The target was a DUF2969 family protein from Bombilactobacillus: MKTKERKFNIDLLEKDSNSWQLVVNLKYQEQVIANIKQLDTKHFEVVLVDDVNATKNTVSSLEEAVNSALMTFNLHLH

The starting binder was an antibody Fv: VH: QVQLQQSGAELMKPGASVKISCKATGYIFFYYKMEWVKQRPGHGLEWIGEILPLWNKTHYNEKFKGKATFTADKSSNTAYMQLSSLTSEDSAVYYCARGDGIDFNVIIYWGQGTSVTVSS VL: DIKMTQSPSSMYASLGERVTITCKASQDIYDELNWFQQKPGKSPKTLIYRADLLYDGVPSRFSGSGSGQDYSLTISSLEYEDMGIYYCLQSFSTPSTFGSGTKLEIK

Predicted starting complex, target first:
Amino acid sequence: MKTKERKFNIDLLEKDSNSWQLVVNLKYQEQVIANIKQLDTKHFEVVLVDDVNATKNTVSSLEEAVNSALMTFNLHLH
Amino acid sequence: QVQLQQSGAELMKPGASVKISCKATGYIFFYYKMEWVKQRPGHGLEWIGEILPLWNKTHYNEKFKGKATFTADKSSNTAYMQLSSLTSEDSAVYYCARGDGIDFNVIIYWGQGTSVTVSS
Amino acid sequence: DIKMTQSPSSMYASLGERVTITCKASQDIYDELNWFQQKPGKSPKTLIYRADLLYDGVPSRFSGSGSGQDYSLTISSLEYEDMGIYYCLQSFSTPSTFGSGTKLEIK
């Protein structure tokens, strides 16, 4: 009962100075789970990938954006 | 580009406390675990524990509970390890090292090490 | 705690030889094994992560293999700069634990 599919890594990739991705990194494949874009100094837009509704959120910091995406992703795991 | 710059060597007296700093550059500090490792001559490497700055979440090797305390300052991108009640057993080189995310501890990047010497 | 049994503790090899160092875990660690090289007076340097993934900038003569409890680091053709101490680390279970190290010397 030892499956590698239960062990995964979630990376925060910087795409450029104003955009980031959260990526589930399985040893043999990657899947983007969220895109984050800084609109200005206090507005960060979070868009979850593979969400049928393409939910968008705007938060005030990169840390808040990452937390928002991780909390939503974690709820889908449990 | 990831760099972990540790504070300088420390010569300490028994019973004192020391705080080692690890300044991170080249990555998003709050997202990645910071690992702490002890190396004594002839004793190899020992994992002390880790801190995830995003949630201020710590895990300690049971051997080092009460000895080591981790903190992180997200505004300065600096992790700290305090060692208390120093004895000669604490004389070692201490490394900070960056993990690869919030769920796994793949150590990839190492600091240059901080030598702590506890004199008699 | 997961015990990592690393062998040999030291070895001599000639330039150009194939060198193999092994680590055995006391339980399955699901490929969560790293290999490091440490030269005297320097911090460890990552060679391999997740059993067989070569870290960027590490020469291709280094490779990792294994699964379950048994893992190996191979240097296909030993070069002078490869002299040093090699460590494995399991990162599957807390506390993470290191192998005792292998000192590689060139004769």

The site combined a target strand (Asn9 to Leu12), a helix face (Leu62 to Leu70) and loops bearing Lys7, Phe8 and Lys27. Residues are numbered sequentially along each chain, not by an antibody scheme. All structures and outcomes here are computed predictions, unverified by experiment.

## Mutant 1

Heavy-chain p.Asp103Glu lengthened a CDR-H3 residue that only grazed target Phe8. Affinity was estimated to be higher than that of the starting design, and this mutant became the baseline. The Glu103 backbone hydrogen-bonded to target Asn9. With charge unchanged, the extra methylene perhaps helped the loop settle against the strand.

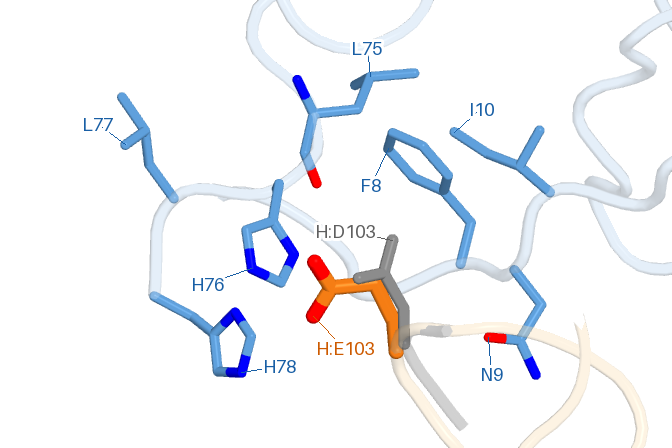
Heavy-chain p.Asp103Glu, with the old side chain gray, the new one orange, and target residues including Phe8 and Asn9 blue. Each close-up shows one of several predicted models, with close polar atoms joined by dashes; the text counts only contacts that most of the models share.

## Mutant 2

In heavy-chain CDR-H3, p.Gly101Ser replaced a glycine that brushed target Asn9 and Ile10, and p.Phe104Ile a ring resting on Lys7 and Phe8. Predicted affinity stayed about the same, and the baseline stood. Ser101 hydrogen-bonded to Asn9, while Ile104 contacted Lys7, Phe8 and Asn9. The added contacts apparently brought no net benefit.

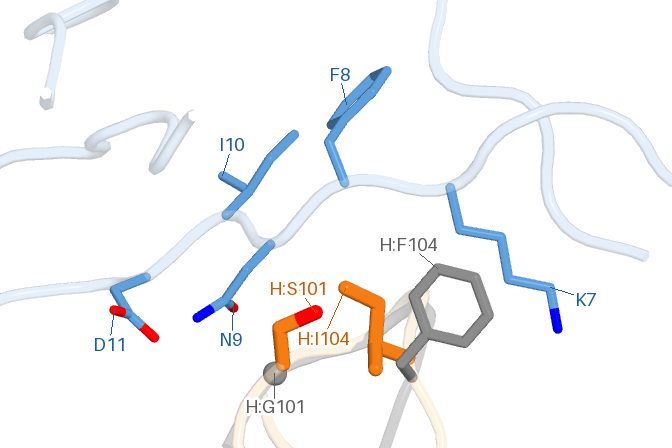
Heavy-chain p.Gly101Ser and p.Phe104Ile beside target Lys7 to Asp11.

## Mutant 3

Heavy-chain p.Ile28Phe and p.Phe30Ala altered CDR-H1, where Ile28 touched target Leu12 and Leu62, and Phe30 covered Leu62, Glu63 and Val66. Modelled binding fell far below the baseline. No reliable bound arrangement emerged, so the cause was uncertain: crowding at position 28 and lost helix packing at 30 were both plausible.

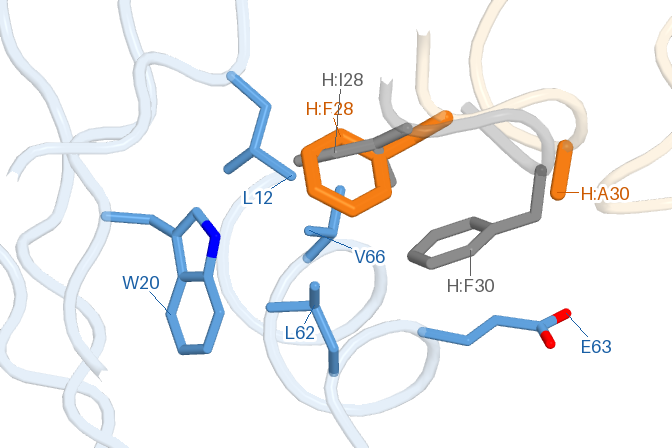
Heavy-chain p.Ile28Phe and p.Phe30Ala with target Leu12, Leu62 and Val66.

## Mutant 4

Heavy-chain p.Tyr31Phe and p.Asp100Asn came together. Tyr31 in CDR-H1 lay against target Ile10, Asp11, Leu12, Leu22 and Val66, hydrogen-bonding to the Ile10 backbone; Asp100 in CDR-H3 sat near the like-charged Asp11. The mutant was expected to bind more strongly and became the baseline.

Phe31 kept the packing without the hydrogen bond, and Asn100 hydrogen-bonded to target Asn9. Heavy-chain Tyr32 gained a bond to Asp11, and heavy-chain Ile102 paired backbones with Ile10. Relief of charge repulsion probably helped, although neither replacement was tested alone.

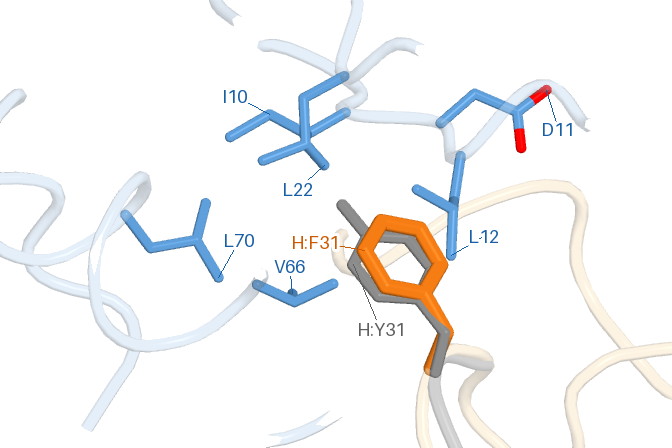
Heavy-chain p.Tyr31Phe among target Ile10, Leu12, Leu22 and Val66.

## Mutant 5

In light-chain CDR-L1, p.Tyr30Asp removed a ring touching target Lys4, and p.Glu32Trp replaced a residue with no lasting target contact. The predicted interaction was reinforced, and both replacements entered the baseline.

Asp30 had no steady partner, but Trp32 lay against target Lys7 and Phe8. Heavy-chain Phe104 gained Lys7 packing and a backbone bond with Phe8, and heavy-chain Glu103 reached Ile10. The broad indole may have supported the target loop against CDR-H3.

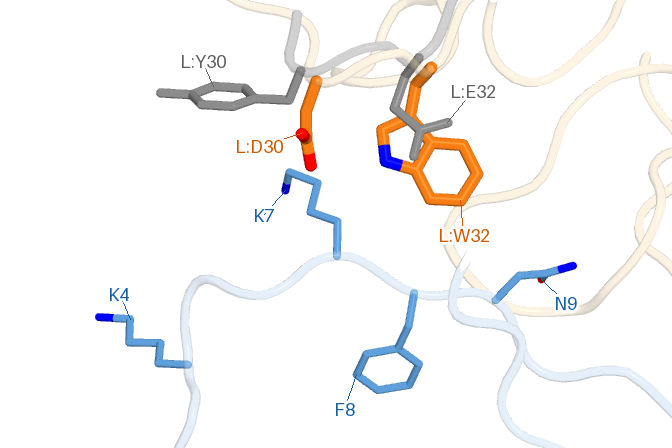
Light-chain p.Tyr30Asp and p.Glu32Trp near target Lys4, Lys7 and Phe8.

## Mutant 6

Heavy-chain p.Asn100Arg replaced a hydrogen-bond partner of target Asn9, and light-chain p.Leu53Trp a CDR-L2 residue skimming Lys27 and Tyr28. Affinity was estimated to be lower than the baseline's. Arg100 formed a salt bridge with target Asp11 and Trp53 met Lys27, but side-chain bonding from position 100 to Asn9 disappeared, as did hydrogen bonds to Phe8 and Tyr28. The bulkier residues possibly unsettled their neighbours.

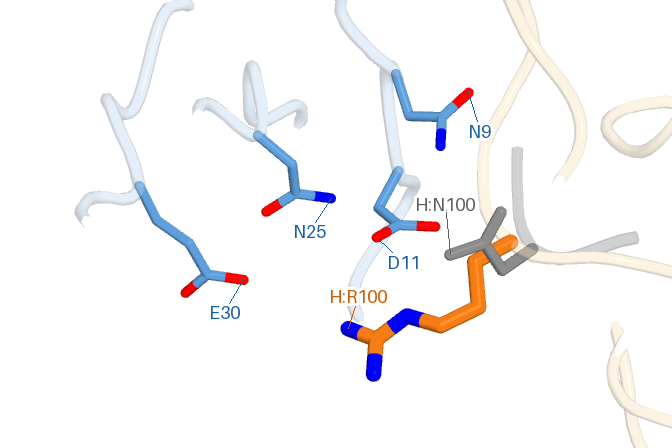
Heavy-chain p.Asn100Arg near target Asn9 and Asp11.

## Mutant 7

Heavy-chain p.Phe31Leu shrank the residue spanning the target strand and helix, while light-chain p.Trp32Glu removed the indole from target Lys7 and Phe8. Predicted affinity dropped sharply. The binder shifted, Leu31 failed to reach target Leu22 and Val66, and Glu32 made no stable contact. Loss of aromatic packing at either place, or both, was the likely cause.

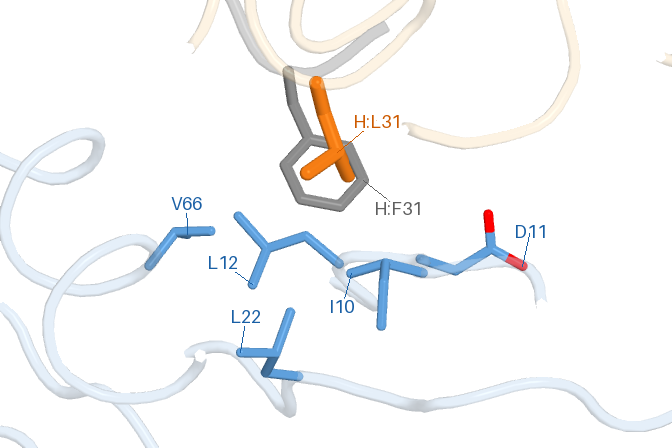
Heavy-chain p.Phe31Leu among target Ile10, Leu12, Leu22 and Val66.

## Mutant 8

Heavy-chain p.Ile28Met and p.Tyr32His changed the residue touching target Leu12 and Leu62 and the one hydrogen-bonded to Asp11 and the Leu12 backbone. Computed binding was down against the baseline. Met28 exchanged Leu62 for target Trp20, and His32 scarcely reached Asp11. Histidine was probably too short to reproduce the tyrosine's bonds, though either replacement could have contributed.

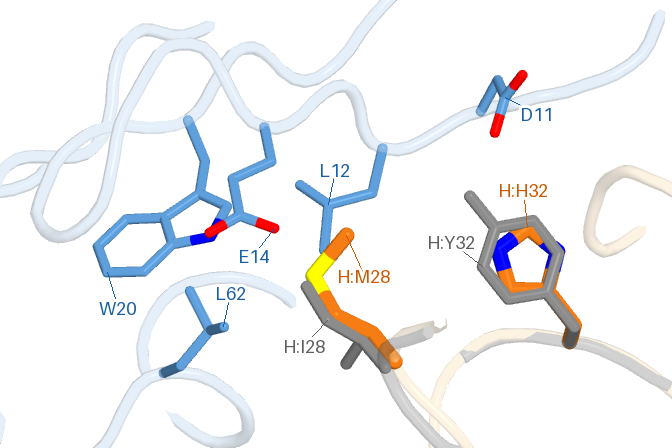
Heavy-chain p.Ile28Met and p.Tyr32His with target Asp11, Leu12, Trp20 and Leu62.

## Mutant 9

Heavy-chain p.Glu103Arg reversed a charge lying along target Phe8 to Ile10; light-chain p.Asp52Asn neutralized a residue salt-bridged to Lys27 and hydrogen-bonded to Tyr28. The mutant was expected to bind more weakly than the baseline. Asn52 hydrogen-bonded to both partners but lost the ion pair. Arg103 bonded to the Phe8 backbone, while heavy-chain Phe104 ceased to. Either exchange might have been costly.

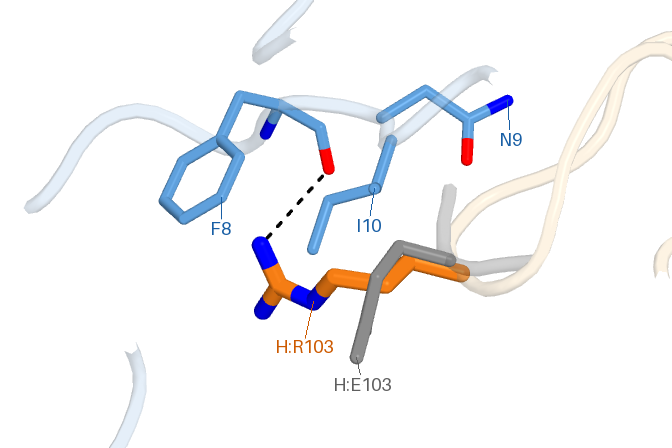
Heavy-chain p.Glu103Arg beside target Phe8, Asn9 and Ile10.

## Mutant 10

Heavy-chain p.Leu54Phe enlarged a CDR-H2 residue on target Glu63 and Asn67, and light-chain p.Phe92Asp replaced a CDR-L3 ring on Lys7. The modelled interaction was undermined. Phe54 additionally reached target Val66 and Leu70, and Asp92 formed salt bridges with Lys4 and Lys7. However, CDR-H3 lost contacts with Leu70 and Phe8, which perhaps outweighed those gains.

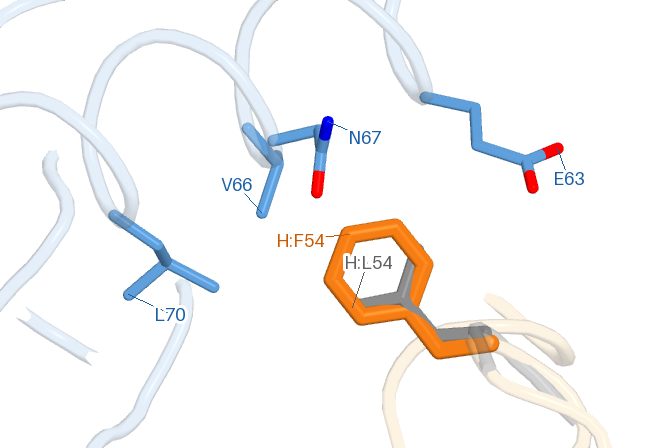
Heavy-chain p.Leu54Phe against target Glu63, Val66, Asn67 and Leu70.

## Mutant 11

Heavy-chain p.Tyr32Lys alone replaced the tyrosine bonded to target Asp11 and the Leu12 backbone. Estimated affinity was far lower than the baseline's. Lys32 formed a salt bridge with Asp11 but lost the Leu12 bond, and other heavy-chain contacts with target Leu62 and Asn9 lapsed. A flexible cation apparently could not substitute for a rigid ring carrying a well-placed hydroxyl.

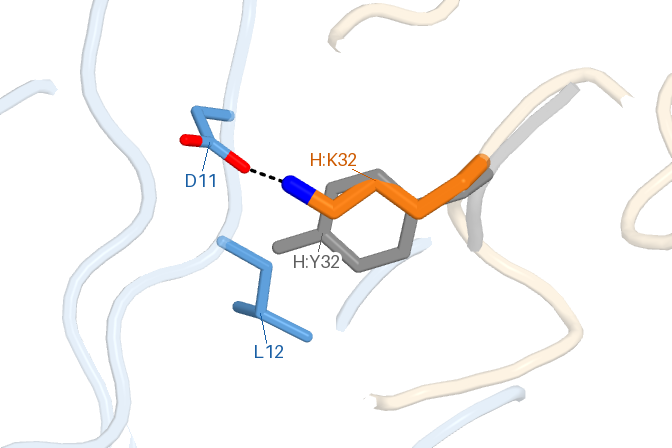
Heavy-chain p.Tyr32Lys beside target Asp11 and Leu12.

## Mutant 12

Heavy-chain p.Trp55His and p.Asn105Tyr replaced a CDR-H2 indole that hydrogen-bonded to target Asn67 and covered Leu70, and a CDR-H3 residue grazing Asn9. Predicted affinity went down. His55 kept the hydrogen bond but lost Leu70, Tyr105 found no steady partner, and backbone pairing with target Phe8 disappeared. Reduced helix coverage and a disturbed CDR-H3 were both possible causes.

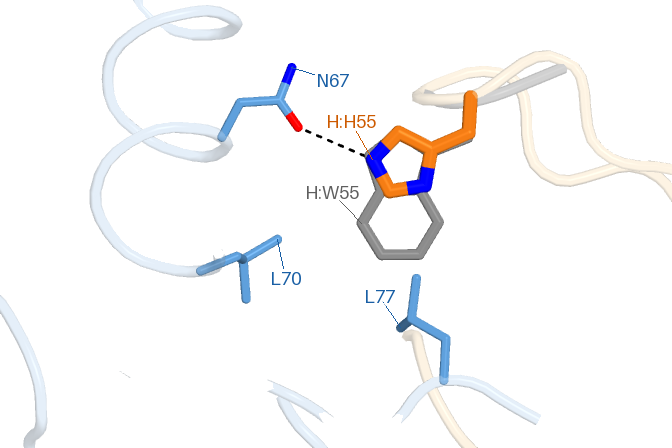
Heavy-chain p.Trp55His near target Asn67 and Leu70.

## Mutant 13

Heavy-chain p.Phe104Asn and light-chain p.Phe92Leu removed rings from target Lys7; Phe104 also paired backbones with Phe8. Computed binding was essentially flat, and the baseline was retained. Neither new residue packed against Lys7, but Asn104 preserved the backbone bond, suggesting that these rings contributed little.

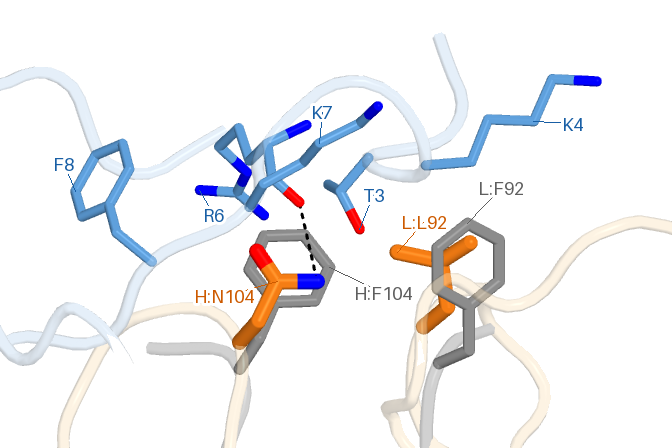
Heavy-chain p.Phe104Asn and light-chain p.Phe92Leu around target Lys7 and Phe8.

## Mutant 14

Heavy-chain p.Asn100Lys and p.Glu103Pro replaced residues hydrogen-bonded to target Asn9, with Glu103 also lying along Phe8 to Ile10. Binding was expected to be on par with the baseline, which stayed. Lys100 formed a salt bridge with target Asp11, and Pro103 touched Leu77. Heavy-chain Phe104 and light-chain Trp32 picked up Asn9, while heavy-chain Ile102 lost contacts. Gains and losses seemingly cancelled.

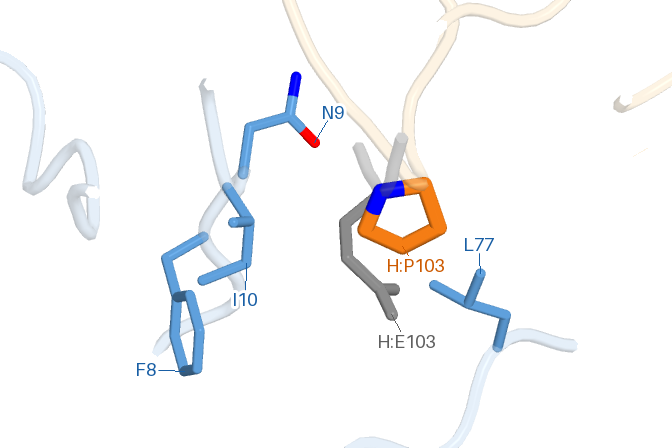
Heavy-chain p.Glu103Pro with target Phe8, Asn9, Ile10 and Leu77.

## Mutant 15

Heavy-chain p.Phe30Asn put a small amide in place of the ring covering target Leu62, Glu63 and Val66. The predicted interaction was severely undermined. Asn30 merely hydrogen-bonded to Glu63, heavy-chain Phe31 traded target Ile10 for helix contacts, and heavy-chain Ile28 lost its packing. Phe30 thus appeared to anchor CDR-H1 as a whole.

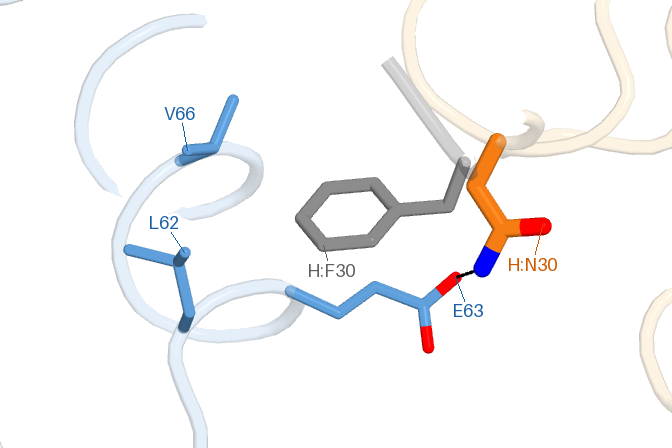
Heavy-chain p.Phe30Asn against target Leu62, Glu63 and Val66.

## The resulting design

Mutant 5 was best overall, with predicted binding far stronger than at the start. It carried heavy-chain p.Tyr31Phe, p.Asp100Asn and p.Asp103Glu, and light-chain p.Tyr30Asp and p.Glu32Trp.

Its sequence was: VH: QVQLQQSGAELMKPGASVKISCKATGYIFFFYKMEWVKQRPGHGLEWIGEILPLWNKTHYNEKFKGKATFTADKSSNTAYMQLSSLTSEDSAVYYCARGNGIEFNVIIYWGQGTSVTVSS VL: DIKMTQSPSSMYASLGERVTITCKASQDIDDWLNWFQQKPGKSPKTLIYRADLLYDGVPSRFSGSGSGQDYSLTISSLEYEDMGIYYCLQSFSTPSTFGSGTKLEIK

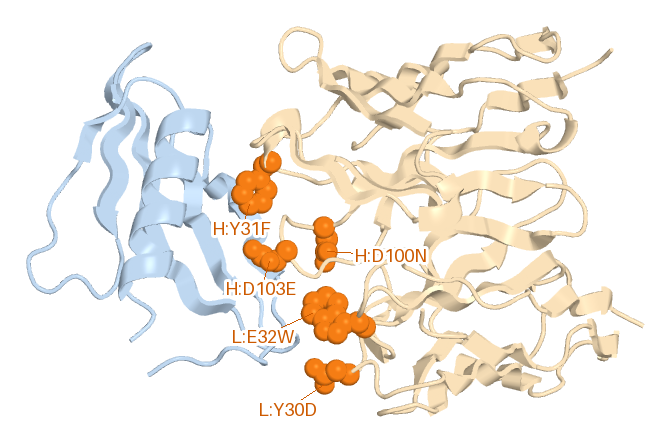
The final complex, with the target pale blue, the binder pale orange, and side chains differing from the start as orange spheres.

The predictions favored an aromatic heavy-chain CDR-H1: Phe30 on the target helix, Phe31 between helix and strand, and Tyr32 bonding to Asp11 and Leu12, flanked by aliphatic Ile28. Single replacements supported positions 30 and 32 most directly. In CDR-H3 they favored backbone bonds along target Phe8 to Ile10, glutamate over aspartate at 103, and no acid at 100, while 104 tolerated change. Paired replacements pointed, less certainly, to tryptophans at heavy-chain 55 and light-chain 32, and an acid at light-chain 52 facing target Lys27.

The predictions disfavored shrinking the CDR-H1 rings, or giving up packing and well-placed hydrogen bonds for ion pairs: no mutant with a new salt bridge surpassed its baseline.